The target was a TTHB210-like domain-containing protein from Cytophagales.

Target sequence: MNLFALAIVAATTLMGSNDTPAGEKKPAIIQYGESVKAGNGTLRSFVRLDAKGNPAQLGVAISEATLKSLPAEDAYWVLTMPKGSDKAQIQHVSFNWMPHGHEPDGVYNVPHFDCHFYYTSNEDRLGIVENDPRFGKDPEGAYLPKGYVKGPALPQMGAHWIDPTSPELNGKPFTTTFIYGALDGKVTFLEPMFTLDFLKNVKDEQLLVKQAEKVEKAGFYPAAYRFVYNAAEKQYEVILEDLQNRK

Starting minibinder sequence: MFFYKRKLNEEEFKELAELFKEKLGFDLDKLSSEILDSFNSFLIFAYDQWKSGIDTDKFLKLIKRMIKFAAK

Every structure and outcome here came from computational prediction, and none from an experiment.

## Mutant 1: F3A+F45I

F3A+F45I was expected to weaken binding. In the binder's N-terminal loop, F3 had packed against target H102 and E103, whereas alanine only grazed target L154. In helix 2, I45 kept the phenylalanine's contacts with target G151 and P152 but lost K150. Either replacement could have been responsible, and the starting design remained the parent.

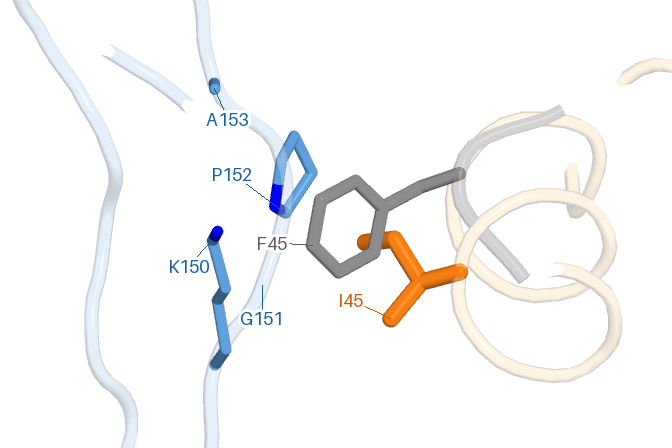
F45I beside target K150, G151, P152 and A153, with the old side chain gray, the new one orange and target residues blue. Each close-up shows one of several predicted models, with close polar atoms joined by dashes; the text goes by what most predictions agree on, which may be fewer bonds.

## Mutant 2: F2M+A70L

The complex with F2M+A70L was predicted to be far less tight than the parent's. The model could not place this binder reliably. In the parent, F2 had just brushed target L154, and A70, in helix 3, had just brushed target D105 and G106. Such light contacts did not explain so large a loss.

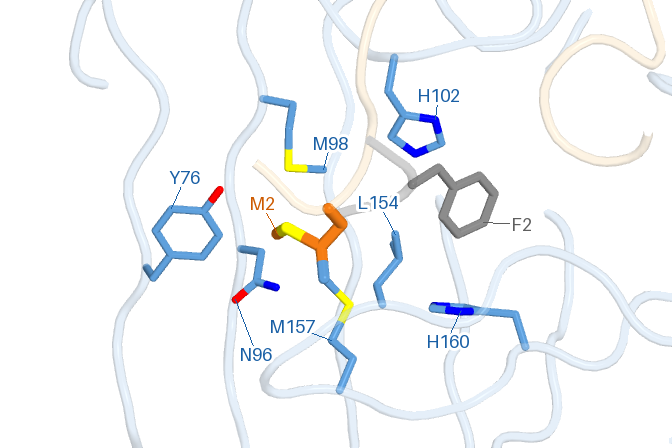
F2M with target residues including H102, L154 and M157.

## Mutant 3: F39Y+L62N

Carrying F39Y+L62N, the binder was predicted to bind far worse than the parent, and its pose was uncertain. F39 in helix 2 had rested on target P104, and L62 in helix 3 on target P164 and L169. Both replacements brought polar groups to nonpolar contacts, where shedding water probably earned little in return.

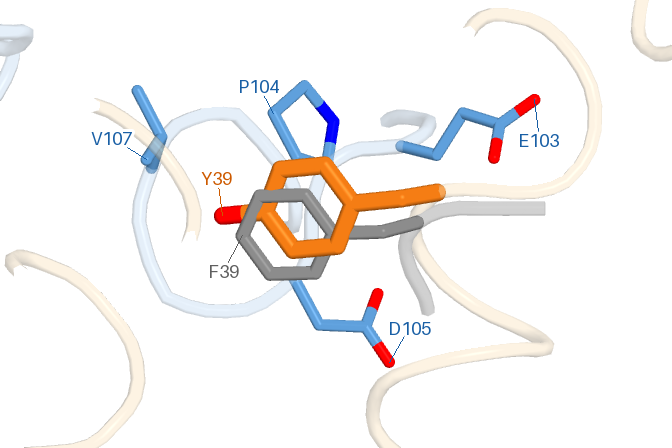
F39Y with target E103, P104, D105 and V107.

## Mutant 4: F3I+K5F+N40I

The modelled affinity of F3I+K5F+N40I was lower than the parent's. I3 gave up the phenylalanine's packing on target H102 and E103, while F5 reached target E130, where lysine had made no lasting contact. I40 preserved a hydrogen bond to target E103, as suited a bond made through the binder's backbone. Binder Y4, however, lost its hold on target P152 and A153, so rearrangement of the loop may have outweighed the new contact.

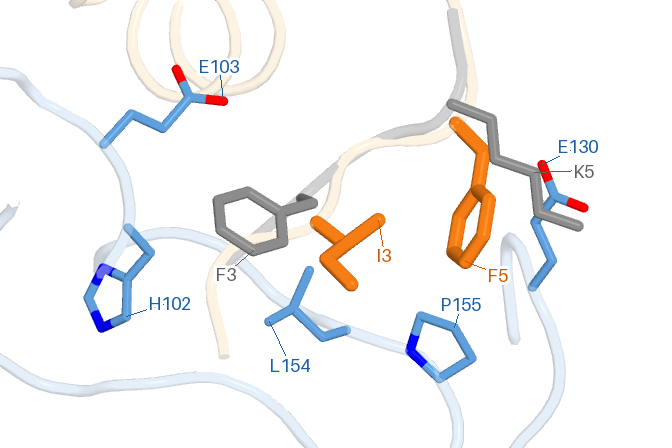
F3I and K5F with target residues including H102, E103, E130 and L154.

## Mutant 5: F2I

For F2I, predicted affinity was diminished relative to the parent. Isoleucine packed on target M157, where phenylalanine had only skimmed L154. Binder M1, F45 and F59 also gained contacts, while Y4 left target P152. That loss may have mattered, but the contacts offered no clear explanation: added packing did not guarantee a better design.

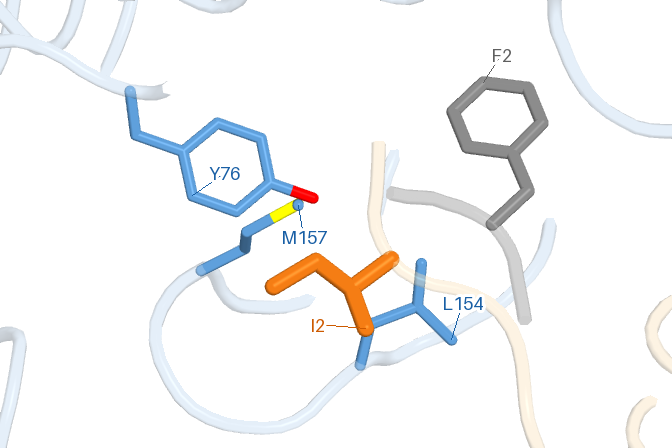
F2I with target Y76, L154 and M157, the old binder laid onto the new pose.

## Mutant 6: S52N+K58Q

S52N+K58Q was expected to improve binding, and this mutant became the parent. Position 52, in helix 2, made no persistent target contact with either side chain. In helix 3, Q58 packed on target V149 just as lysine had. A neutral amide may have suited that nonpolar neighbour better than a charge, but the contacts did not account for the gain, and neither replacement was tested alone.

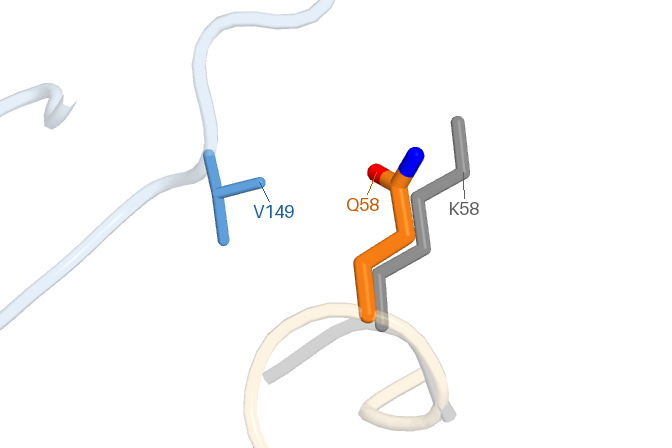
K58Q beside target V149.

## Mutant 7: Y4R+Q58N+L62K

The target was predicted to hold Y4R+Q58N+L62K far less tightly than the parent, and no dependable pose emerged. Y4 had packed on target P152 and L154 and hydrogen-bonded to the backbone of A153. Arginine there, and lysine in place of L62, put charges against nonpolar surfaces, a likely penalty. Asparagine also shortened the side chain that had reached target V149.

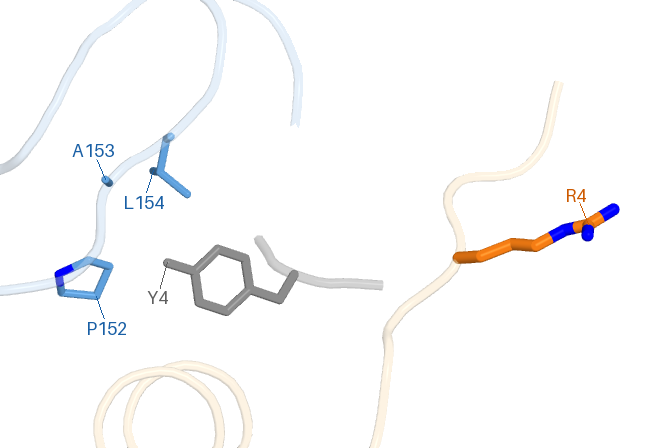
Y4R with target P152, A153 and L154, the variant laid onto the earlier design's pose.

## Mutant 8: D37R

With D37R, the binder was predicted to bind worse than the parent. A positive charge near target E103 might have seemed attractive, but arginine at this helix 2 position made only the same glancing contact as aspartate. Binder M1 and F2 gained contacts, while R65 and A70 lost their packing on target N170 and G106. The effect was therefore probably indirect.

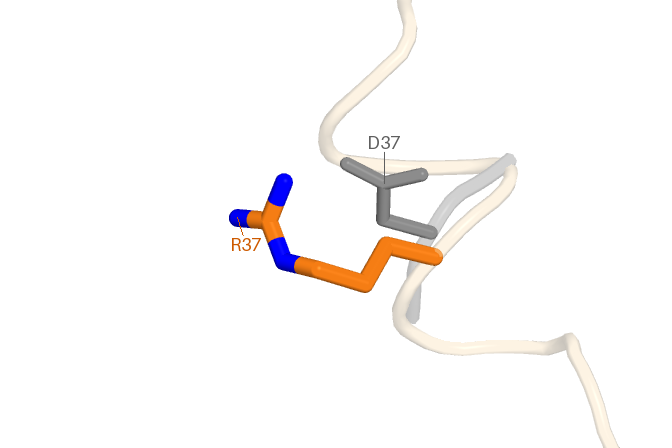
D37R, with no target residue close enough to be drawn.

## Mutant 9: F3I+R65S+F69L

The computed affinity of F3I+R65S+F69L was far below the parent's. In helix 3, R65 had hydrogen-bonded to the backbone of target P164 and packed on N170; the short serine hardly reached L169. L69 packed on target L169 instead of N170 and G171, and I3 again lost the phenylalanine's packing. Thinner contact at both ends of the binder plausibly explained the drop.

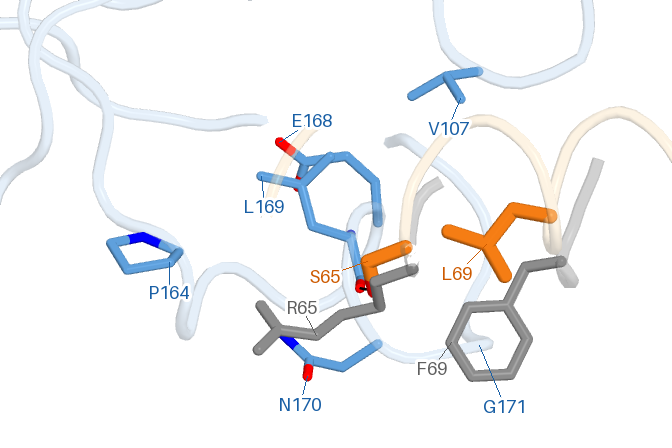
R65S and F69L with target residues including P164, L169, N170 and G171.

## Mutant 10: Y4F+D37A+F59Y

Y4F+D37A+F59Y left predicted affinity greatly diminished. Without the tyrosine hydroxyl, position 4 lost both its hydrogen bond to target A153 and its packing, suggesting that the bond had held the ring in place. In helix 3, Y59 lay on target K150 and G151, whereas phenylalanine had covered V149, G151 and P152. A37 remained marginal to the interface. The individual effects could not be separated.

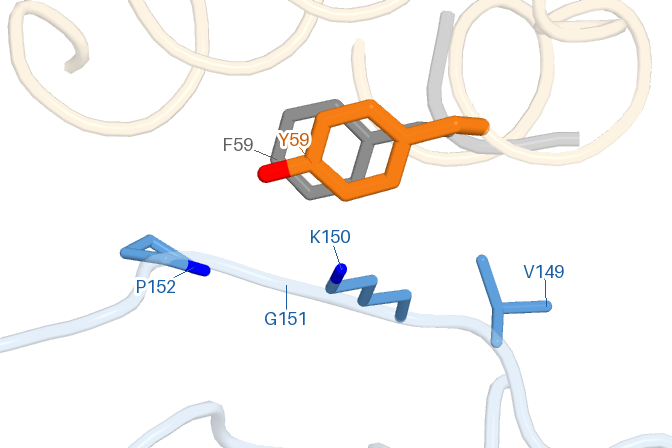
F59Y with target V149, K150, G151 and P152.

## Mutant 11: F39Q+M66P

F39Q+M66P was expected to weaken binding severely, and the model found no convincing placement. Glutamine removed the aromatic ring that had lain on target P104. M66 had packed on target V107 and L169; proline lacked both its reach and a backbone amide hydrogen, and may have distorted helix 3.

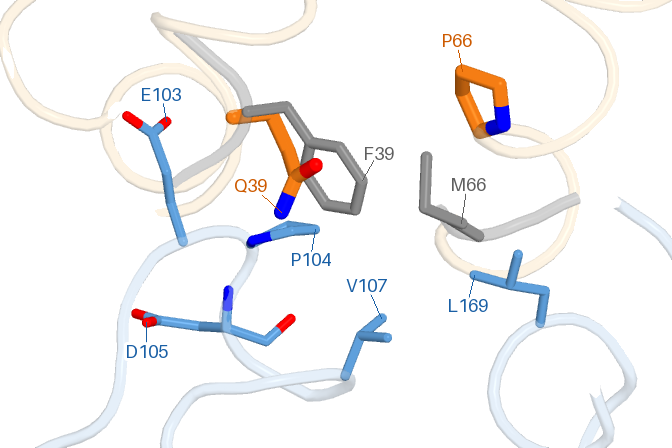
F39Q and M66P with target residues including P104, V107 and L169, the variant laid onto the earlier design's pose.

## Mutant 12: F45V

The complex with F45V was predicted to be far tighter than the parent's, and this mutant became the new parent. Valine kept the contacts with target G151 and P152 and gave up K150. Binder M1 and F2 gained contacts with target H102, while F3, Q58 and F59 lost some packing. A smaller side chain perhaps let helix 2 settle better against the target strand. Isoleucine had made the same local contacts in mutant 1, so that result may have reflected its extra bulk or the accompanying F3A.

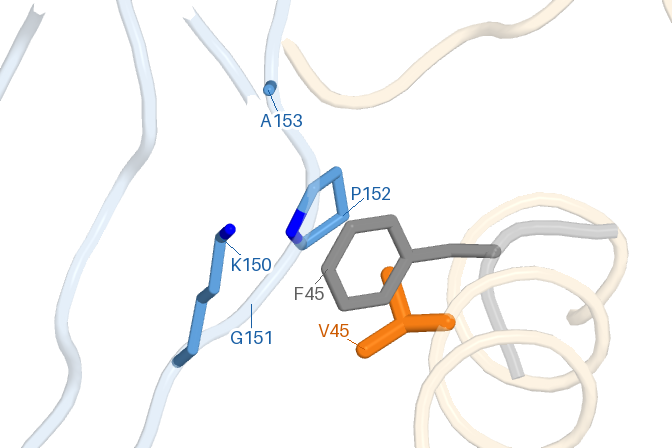
F45V with target K150, G151, P152 and A153.

## Mutant 13: M1F+F39V+I54N

Bearing M1F+F39V+I54N, the binder was predicted to bind far worse than the parent. M1 had packed on target Y76, M98 and M157, with backbone hydrogen bonds to H102 and D114. Phenylalanine instead packed on target H102, L154 and H160 without those bonds, and binder F2 lost packing too. V39 scarcely reached target P104, and N54, in a previously uninvolved loop position, only brushed target D138. The changes at positions 1 and 39 seemed the likelier causes.

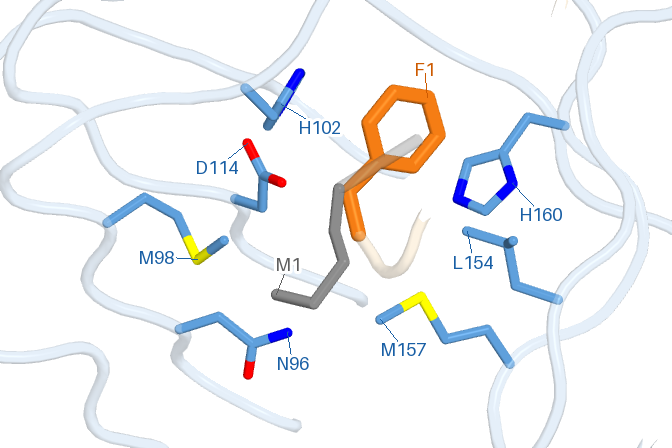
M1F with target residues including H102, D114, L154 and H160.

## Mutant 14: S38K+F69V

The modelled affinity of S38K+F69V was much lower than the parent's. K38, in helix 2, packed on target D105 as serine had, with no salt bridge evident. V69 traded target G171 for V107 and L169. The binder shifted: I54 and Q58 gained contacts, but M1 lost its packing on target Y76 and its bonds to H102 and D114. These mixed changes did not single out a cause.

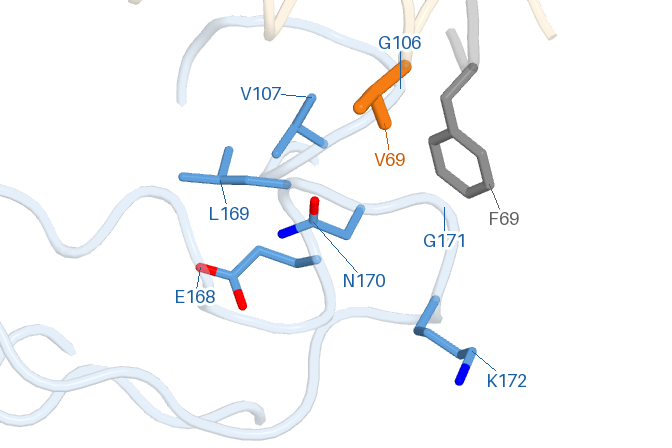
F69V with target residues including V107, L169 and G171.

## Mutant 15: N40S+R65L+F69V

For N40S+R65L+F69V, predicted affinity improved, and this mutant became the parent. S40 kept the backbone hydrogen bond to target E103. L65 exchanged arginine's hydrogen bonds for packing on target P164 and L169, a nonpolar match that serine had not provided, and V69 again met V107 and L169. As the pose shifted, binder Q49 bonded to the backbone of target A153, although M1 and F2 lost contacts and D48 approached the like-charged target E130.

Since F69V also appeared in mutant 14, its partners evidently mattered. Leucine and valine may have worked together around target L169.

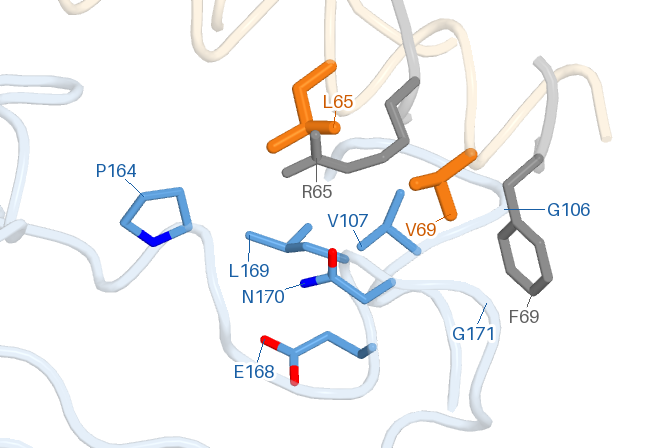
R65L and F69V with target residues including V107, P164 and L169.

## Mutant 16: L31V+D37R

L31V+D37R was expected to weaken binding, so the parent stayed. Loop position 31 had no stable target contact with either side chain, and R37 again only grazed target E103. Binder M66 gained packing on target Y108. The contacts did not explain the loss, though it agreed with the result for D37R alone.

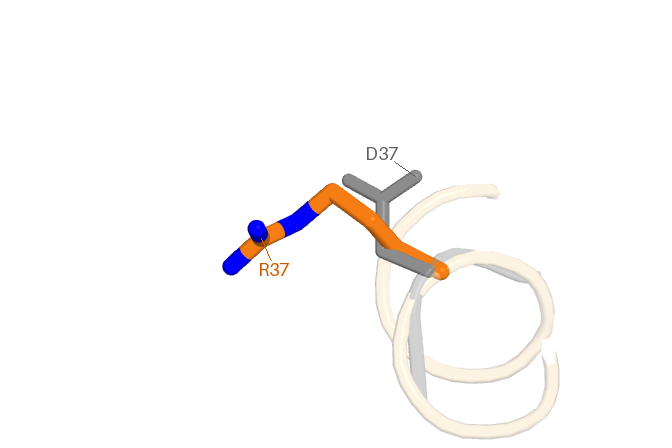
D37R, with no target residue near enough to be shown.

## What the predictions favored

The best design was mutant 15, carrying N40S+F45V+S52N+K58Q+R65L+F69V. It had a confidently modelled interface and was predicted to bind far better than the starting design.

Final sequence: MFFYKRKLNEEEFKELAELFKEKLGFDLDKLSSEILDSFSSFLIVAYDQWKNGIDTDQFLKLIKLMIKVAAK

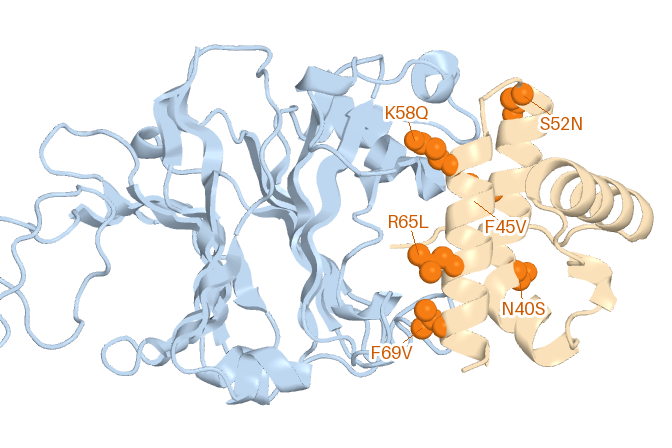
The whole final complex, with the target pale blue, the binder pale orange and side chains that differ from the start as orange spheres.

The predictions favored nonpolar side chains of fitting size. Binder F39 and F42 covered target P104, while F42, F59 and a small valine at 45 met target P152. Along helix 3, aliphatic L62 packed on target I162, and L65, M66 and V69 surrounded L169. Binder M1 and I54 added packing on target M157 and F135, respectively.

The favored polar contacts relied largely on backbone groups. Binder S40, S41 and F42 hydrogen-bonded to target E103, Q49 to the backbone of A153, and Q58 and F59 to the backbone of K150.

The predictions argued against arginine at 37 and isoleucine at 2, each tested alone. Less certainly, because they came in combinations, they disfavored polar or charged residues at 39 and 62, proline at 66, lysine at 38, tyrosine at 59, and other changes to the first four residues, although most of that loop had left the final interface.